A nanobody against an aldehyde-activating protein

The target is an aldehyde-activating protein from an unclassified Rhizobacter, or possibly one domain of it: MHQGSCHCGAVRLTLPSTPEVATDCNCSLCRRIGGPWVYFEFGTVTIEGHPGSTEAYVQGDKTLRTIRCRHCGCVTHWEPIDVKAGARHGVHLGNFDPRLIASVRVRKFDGADTWKFLDE

The starting nanobody, numbered sequentially rather than by an antibody scheme: QVQLQESGGGLVQPGGSLRLSCAASGSISGMLYVGWYRQPPGKQREWVATILKDGSTNYADSVKGRFAISRDNAKNTVYLQMNDLKPEDTAVYYCNAYSTDDDSWGQGTQVTVSS

Predicted structure:
Amino acid sequence: MHQGSCHCGAVRLTLPSTPEVATDCNCSLCRRIGGPWVYFEFGTVTIEGHPGSTEAYVQGDKTLRTIRCRHCGCVTHWEPIDVKAGARHGVHLGNFDPRLIASVRVRKFDGADTWKFLDE
Amino acid sequence: QVQLQESGGGLVQPGGSLRLSCAASGSISGMLYVGWYRQPPGKQREWVATILKDGSTNYADSVKGRFAISRDNAKNTVYLQMNDLKPEDTAVYYCNAYSTDDDSWGQGTQVTVSS
């Protein structure tokens, strides 16, 4: 079980399994907040301190709520606005031990321009 | 905020069945998801099953085919039917209901699978 948190500890996340692949997106928002991201089916990541200690940001095509700790500002995850079958949410791996990032395959994604993976 | 109360736990032999109930103090029909988590002795809480607002379900690999989550919106109740129980299913089981404004948890109910 992998546990992570925002810097101040108010928002804590527990992954349901070990991620194998993460996405490094270069879109305007991700360039500023970093990554990489791992995805799990919505409702399967345990997130303590959300929504009570968090704030949301909605932009672009307004399909996602990007969630940050209201105290320290760390982006912890995002969640879908339209929740339906197959809905997933993204977890920001910067909130976890760096050894987890080192152990997963990171794929670069061109969210800024082509909407395609740049490796492989 | 919605209060959740689990019931239906107990002692059962391996291979047996239990049905857990989670009664909510208010409407659960608007919740984005409702789920069950468990905490085995000396271990961290782990995800078991989730039912989304549209009724779609997901299960942890360890319980697929043996457990079934369901909801009765008229009774504001969520169920976990647990079949073919194994000693490794021994844990405190927690109900959870989530909306963008509310993340509610029950106090837990003990399930013990032992011969």

All structures and effects on binding described here are computed, and none has been checked by experiment.

The first round makes the swaps Y33D+L52V in the nanobody, and the modelled interface deteriorates sharply. In the starting design, Y33 of CDR1 lies against target F42 and G43, while L52 of CDR2 meets F42 and V83. The variant has no reliable docked position. Both swaps take nonpolar surface away from F42, a plausible cause, though their shares cannot be separated. The starting design stays as the current lead.

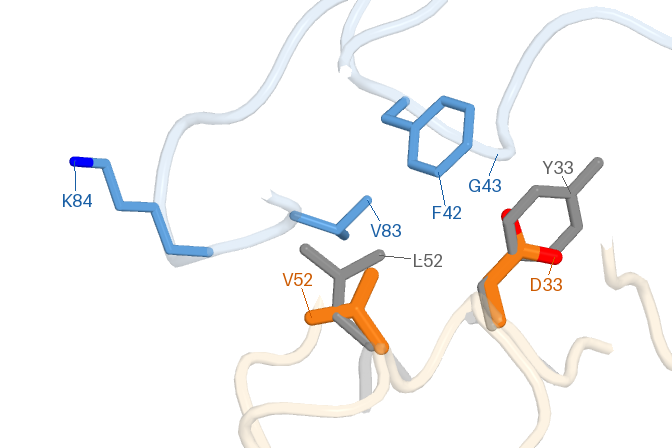
Y33D+L52V laid onto the earlier pose near target F42, G43 and V83, with old side chains gray, new ones orange and target residues blue. Only one of the repeated predictions is pictured each time, with dashes for its possible hydrogen bonds; only those that persist from model to model count as bonds in the text.

L32W, in CDR1, gives a far poorer predicted binder. The leucine rests against target F42 and V83, and with tryptophan there the nanobody cannot be placed with confidence. Both side chains are hydrophobic, so the likely difficulty is the size and rigid shape of the indole. The swap is dropped.

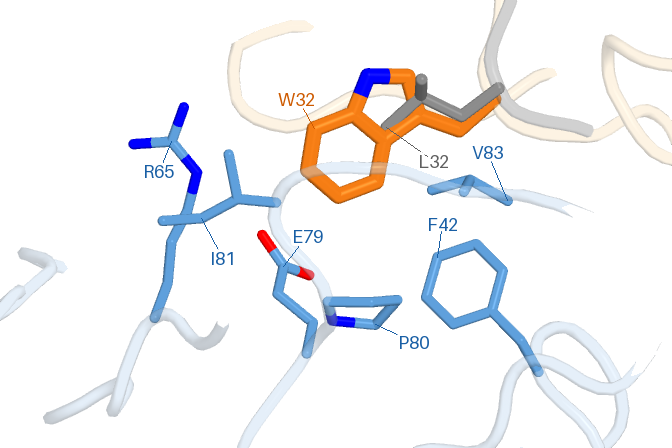
L32W beside target F42, I81 and V83.

N58L, in CDR2, is computed to be unfavorable and is not kept. Leucine touches target E41 just as asparagine did, but binder L52 loses target V83 and binder D54 loses its side-on contact with target K84. A polar amide may suit the neighboring carboxylate better, and the disturbance appears to spread along the loop.

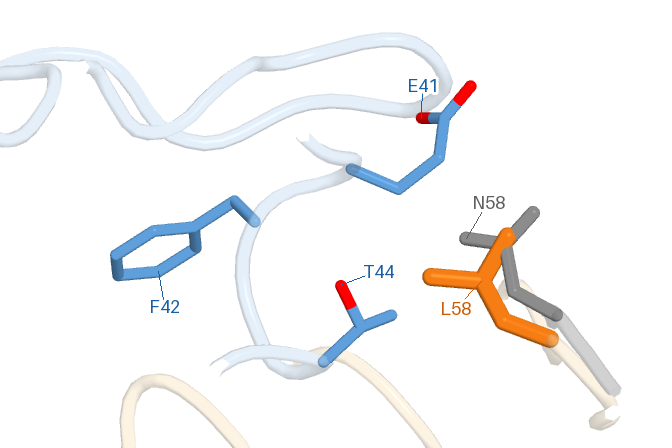
N58L with target E41, F42 and T44.

The next round, T50H+S99V, is expected to hurt badly. T50 of CDR2 sits against target G43 and hydrogen-bonds to its backbone, whereas S99 of CDR3 only grazes target P51. No dependable complex emerges for the variant, which is discarded. Glycine lets a partner come very close to the main chain, where histidine may be too large, but the valine could also contribute.

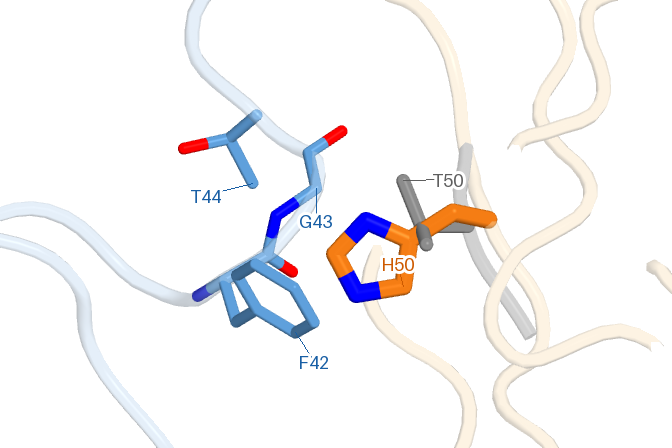
T50H laid onto the earlier pose, near target F42, G43 and T44.

With T50I+S56D, both in CDR2, the modelled interface again deteriorates greatly, and the binding mode becomes uncertain. Isoleucine is branched like threonine but has no hydroxyl to offer the backbone of target G43. Aspartate puts a charge where S56 lay against target A85. Either could be responsible, and neither is kept.

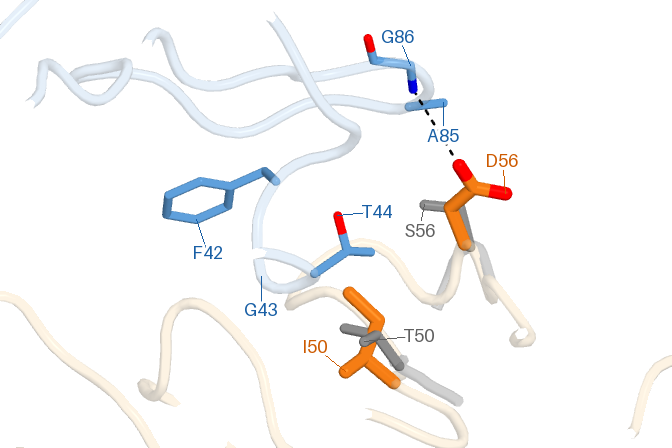
T50I+S56D with target G43, T44 and A85.

S99D, in CDR3, leaves predicted binding essentially unchanged. Aspartate, like serine, makes only glancing contact with target P51, so the position seems peripheral enough to tolerate a negative charge without profiting from it. The current lead keeps its serine.

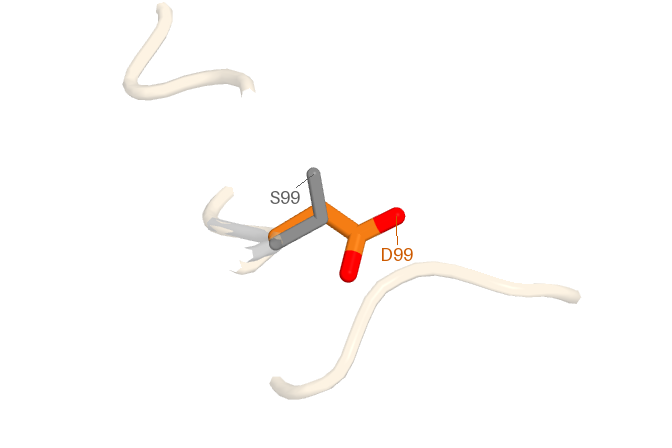
S99D, with no target residue near enough to be drawn.

Y33N+T100K produces a much poorer predicted binder, with no well-defined pose, and is set aside. Asparagine cannot cover target F42 and G43 as the tyrosine ring did. In CDR3, T100 lay against target R65, so lysine would bring positive charges together. Both are reasonable explanations, and this round does not choose between them.

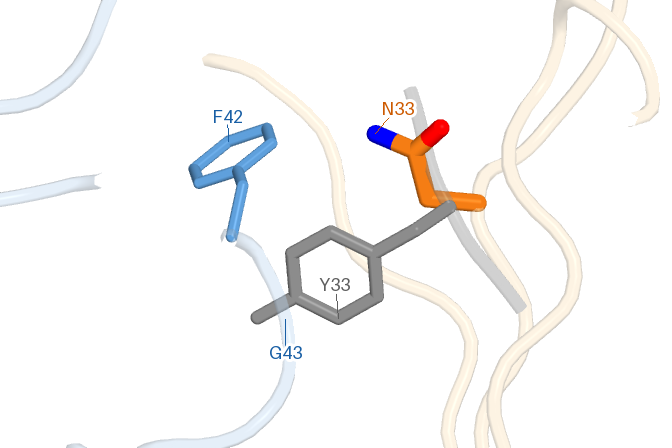
Y33N laid onto the earlier pose, beside target F42 and G43.

Y33S+S56T is computed to be strongly unfavorable and is also rejected. Serine retains a hydroxyl but gives up the ring that met target F42 and G43, while threonine adds just a methyl group beside target A85. The docking is again unreliable. Loss of the ring is the likelier cause, given the earlier Y33 variants, although each of those also carried a second swap.

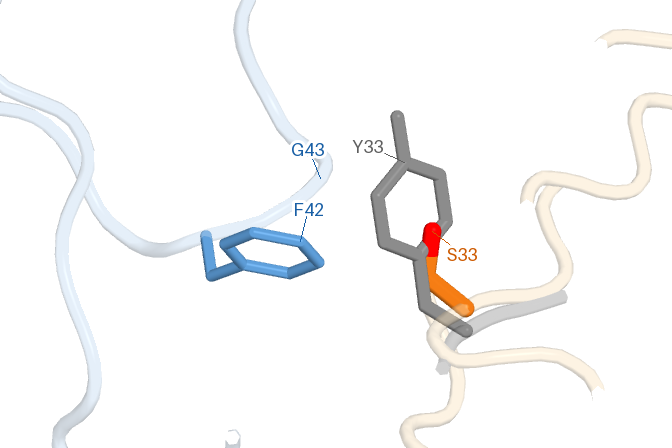
Y33S next to target F42 and G43.

With D103M, in CDR3, the modelled interface improves. Methionine only brushes target I47, H50 and P51, as aspartate did, but binder Y98 now gains contact with P51. An uncharged, flexible side chain may suit this fairly nonpolar edge and let the loop settle closer, though its own light contacts explain little. This variant becomes the current lead.

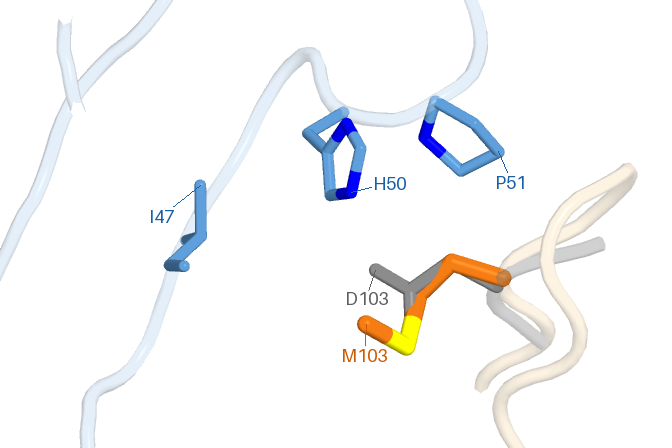
D103M near target I47, H50 and P51.

D101Y, in the same loop, is expected to hurt. Both aspartate and tyrosine merely skim target P51, and the contacts do not explain the decline. Trading an acidic CDR3 residue for a more hydrophobic one is evidently no general recipe, and D101 stays.

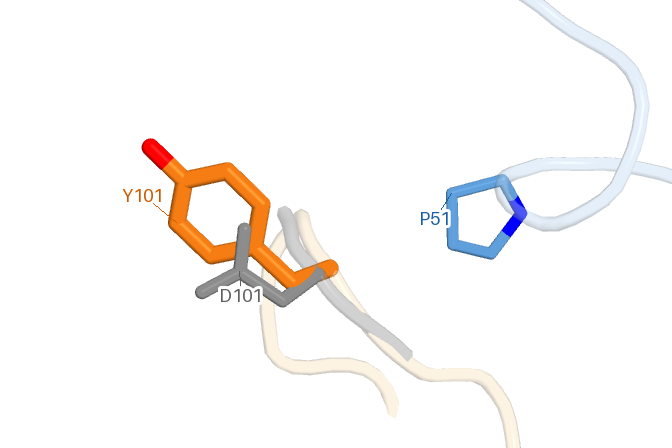
D101Y with target P51.

L32E+M103D makes a poorer predicted binder than the current lead. Glutamate at 32 still reaches target F42 but loses V83. Binder Y98 no longer lies against target P51 or E79, and binder W105 parts from target T46. Because M103D undoes the earlier gain, the cost of the glutamate alone is unknown. Neither swap is carried forward.

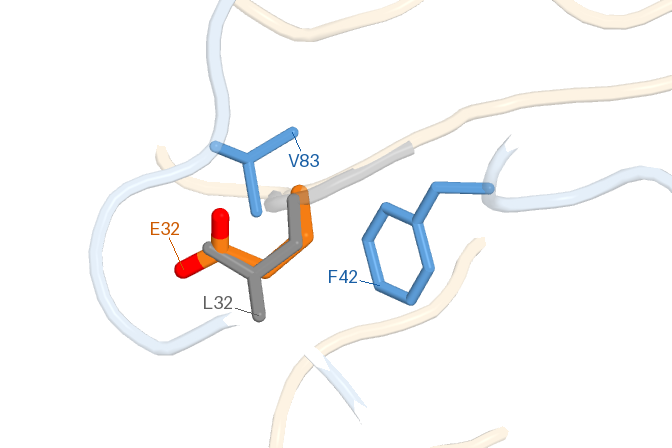
L32E beside target F42 and V83.

L32F+Y33R is expected to hurt severely, and the pair is abandoned. These adjacent CDR1 residues together covered target F42, G43 and V83, and the variant finds no convincing placement. Phenylalanine may be awkward at 32, as tryptophan seemed to be, while arginine replaces an aromatic ring with a charged chain beside a nonpolar patch.

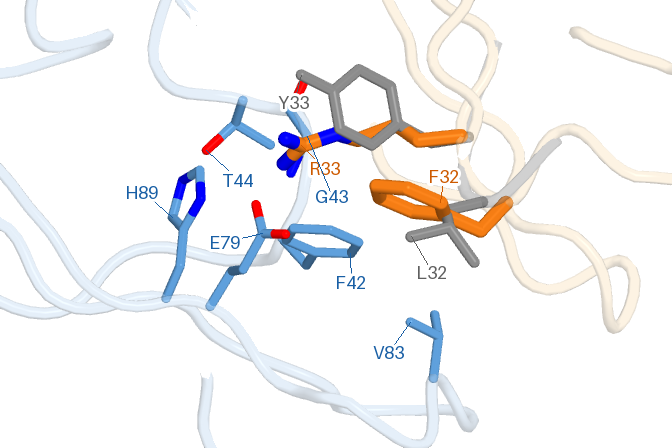
L32F+Y33R laid onto the earlier pose, near target F42, G43 and V83.

K53I+D54S, in CDR2, is computed to be favorable. Lysine 53 had no lasting contact, whereas isoleucine settles against target V83. Serine 54 stays beside target K84 but lacks the aspartate's hydrogen bond to the A85 backbone. Binder L32 also loses target F42, and framework residue Y37 loses its hydrogen bond to the target G43 backbone. The new hydrophobic contact may outweigh these losses, though neither swap is tested alone. Both enter the current lead.

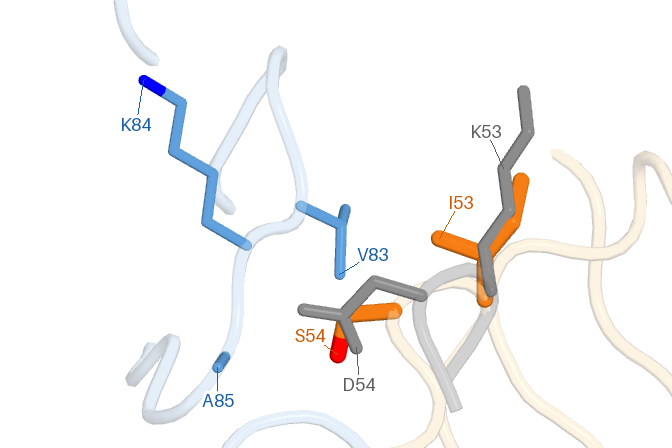
K53I+D54S with target V83, K84 and A85.

Y98M+D102H, both in CDR3, makes the modelled interface deteriorate markedly. Y98 touches target F42, H50, P51 and E79 and hydrogen-bonds to H50 and E79. Methionine keeps only nonbonded contact with H50 and P51. Binder T100 also loses target R65, although binder L32 regains F42. Since position 102 hardly reaches target P51 before or after, the missing ring and hydroxyl are the more probable cause. The current lead is unchanged.

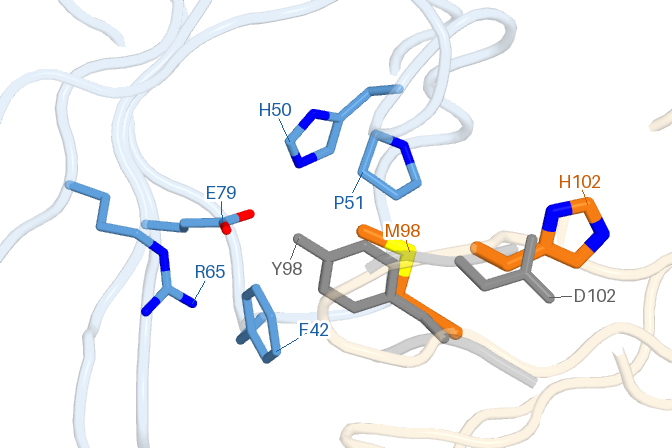
Y98M+D102H with target F42, H50, P51 and E79.

L32D gives a far poorer predicted binder and is not retained. Aspartate still touches target V83, as leucine did, but sits close to the like charge of target D82, and the nanobody shifts. Binder T50 loses its hold on target G43, hydrogen bond included, and binder W47 leaves target P16. New hydrogen bonds, from binder Y37 to the G43 backbone and from the binder R45 backbone to target T46, do not compensate. Repulsion plausibly drives the move, which would fit the decline seen with the glutamate variant.

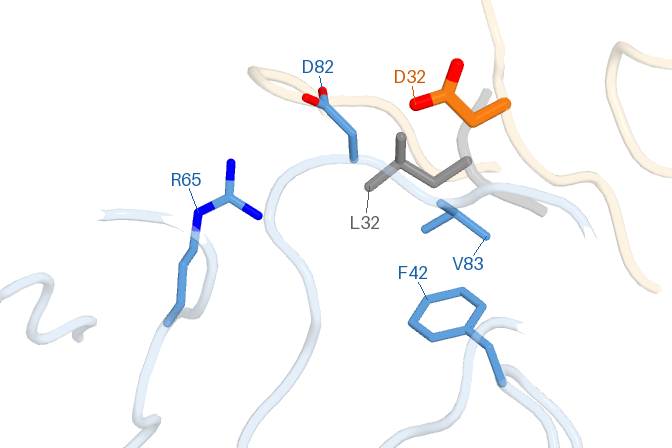
L32D near target F42, D82 and V83.

L52F+S99K is computed to be highly unfavorable, leaving the pose unresolved, and is discarded. L52 fits against target F42 and V83, where a phenyl ring may be too bulky, just as valine may have been too short. Lysine replaces a serine that scarcely meets target P51. That position accepted aspartate, but a long cationic side chain need not behave the same way.

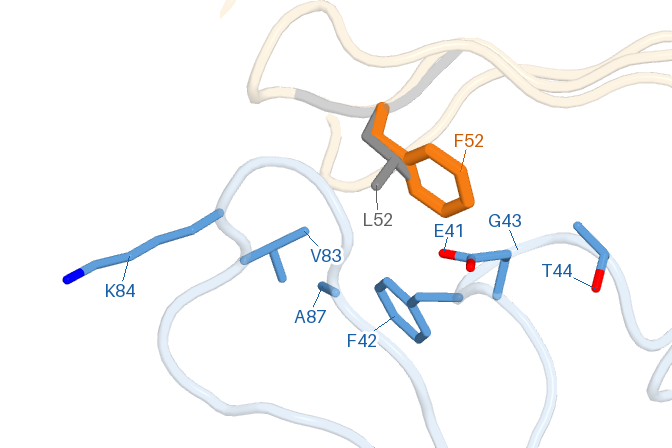
L52F laid onto the earlier pose, among target F42, G43 and V83.

S54E+Y98L is expected to hurt greatly, and no trustworthy complex is obtained. Leucine cannot make the tyrosine's hydrogen bonds to target H50 and E79, echoing the methionine variant. Glutamate at 54 might be thought to suit the adjacent target K84, but any such benefit is hidden here. The current lead keeps S54 and Y98.

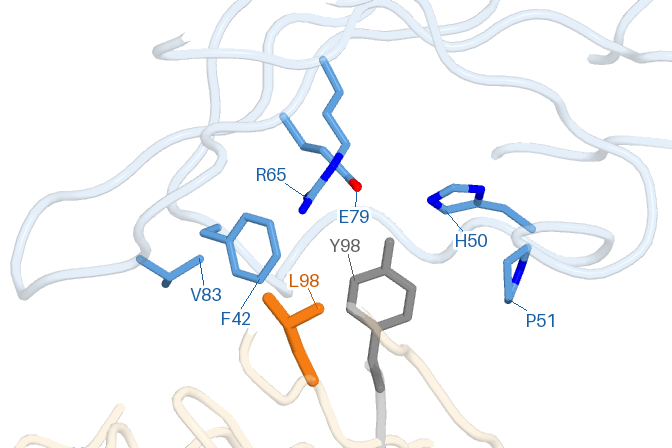
Y98L with target F42, H50, P51 and E79.

S99N+T100F, in CDR3, yields a better predicted binder. Threonine 100 touched only target R65, while phenylalanine extends across R65, E79 and I81. An aromatic face can lie along an arginine and also shield an isoleucine from water. Asparagine 99 gives up the serine's faint contact with target P51, so the ring probably supplies the gain, although it is not isolated. Both swaps join the current lead.

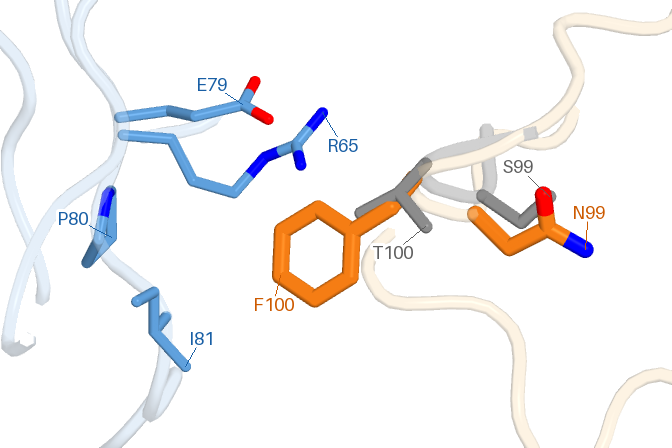
S99N+T100F near target R65, E79 and I81.

With S54R+D102R, the modelled interface deteriorates. Arginine 54 forms a salt bridge with target D82 but gives up the serine's contacts with K84 and A85, while position 102 remains at the fringe of target P51. An exposed ion pair may be worth less than the close fit it replaces, though the added charge at 102 could also matter. The swaps are not kept.

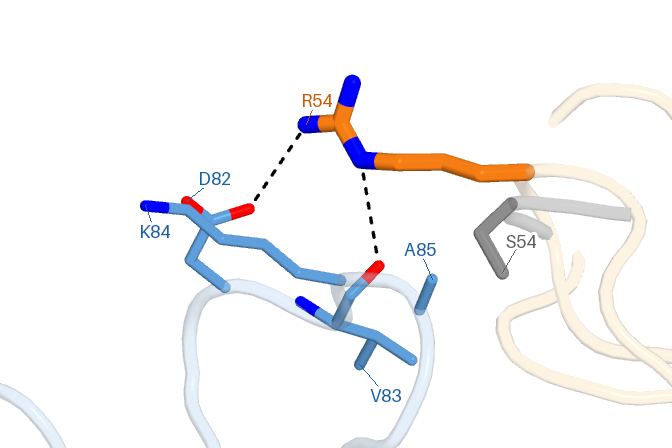
S54R with target D82, K84 and A85.

The best design overall carries K53I+D54S+S99N+T100F+D103M. It has a confidently modelled interface and is a far better predicted binder than the starting nanobody. Its sequence is: QVQLQESGGGLVQPGGSLRLSCAASGSISGMLYVGWYRQPPGKQREWVATILISGSTNYADSVKGRFAISRDNAKNTVYLQMNDLKPEDTAVYYCNAYNFDDMSWGQGTQVTVSS

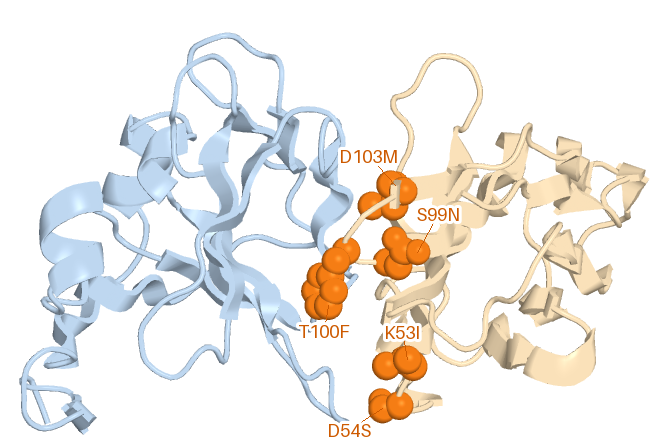
The final complex, with the target pale blue, the binder pale orange and the side chains that differ from the start as orange spheres.

The predictions favor a binder that covers target F42, G43 and V83 with closely fitted side chains. That means leucines at 32 and 52, tyrosine at 33, and a small hydrogen-bonding threonine at 50 against the G43 backbone, with isoleucine at 53 adding cover over V83. In CDR3, they favor tyrosine at 98, whose ring meets target F42 and P51 and whose hydroxyl suits H50 and E79, along with phenylalanine at 100 over target R65, E79 and I81. Small polar residues at 54, 56 and 58 suit target K84, A85 and E41, and methionine is preferred to aspartate at 103. Framework residues Y37, Q44 and W47, never varied, complete the interface at target T46, Q3, P16 and T44.

The predictions disfavor a large aromatic or an acid at 32, leucine at 58 and tyrosine at 101. They also caution against replacing Y33, T50, L52 or Y98, although that evidence comes entirely from paired swaps. Around this target, the modelled gains go with added nonpolar contact at the edges of an intact core, and a new salt bridge or hydrogen bond is no assurance of improvement.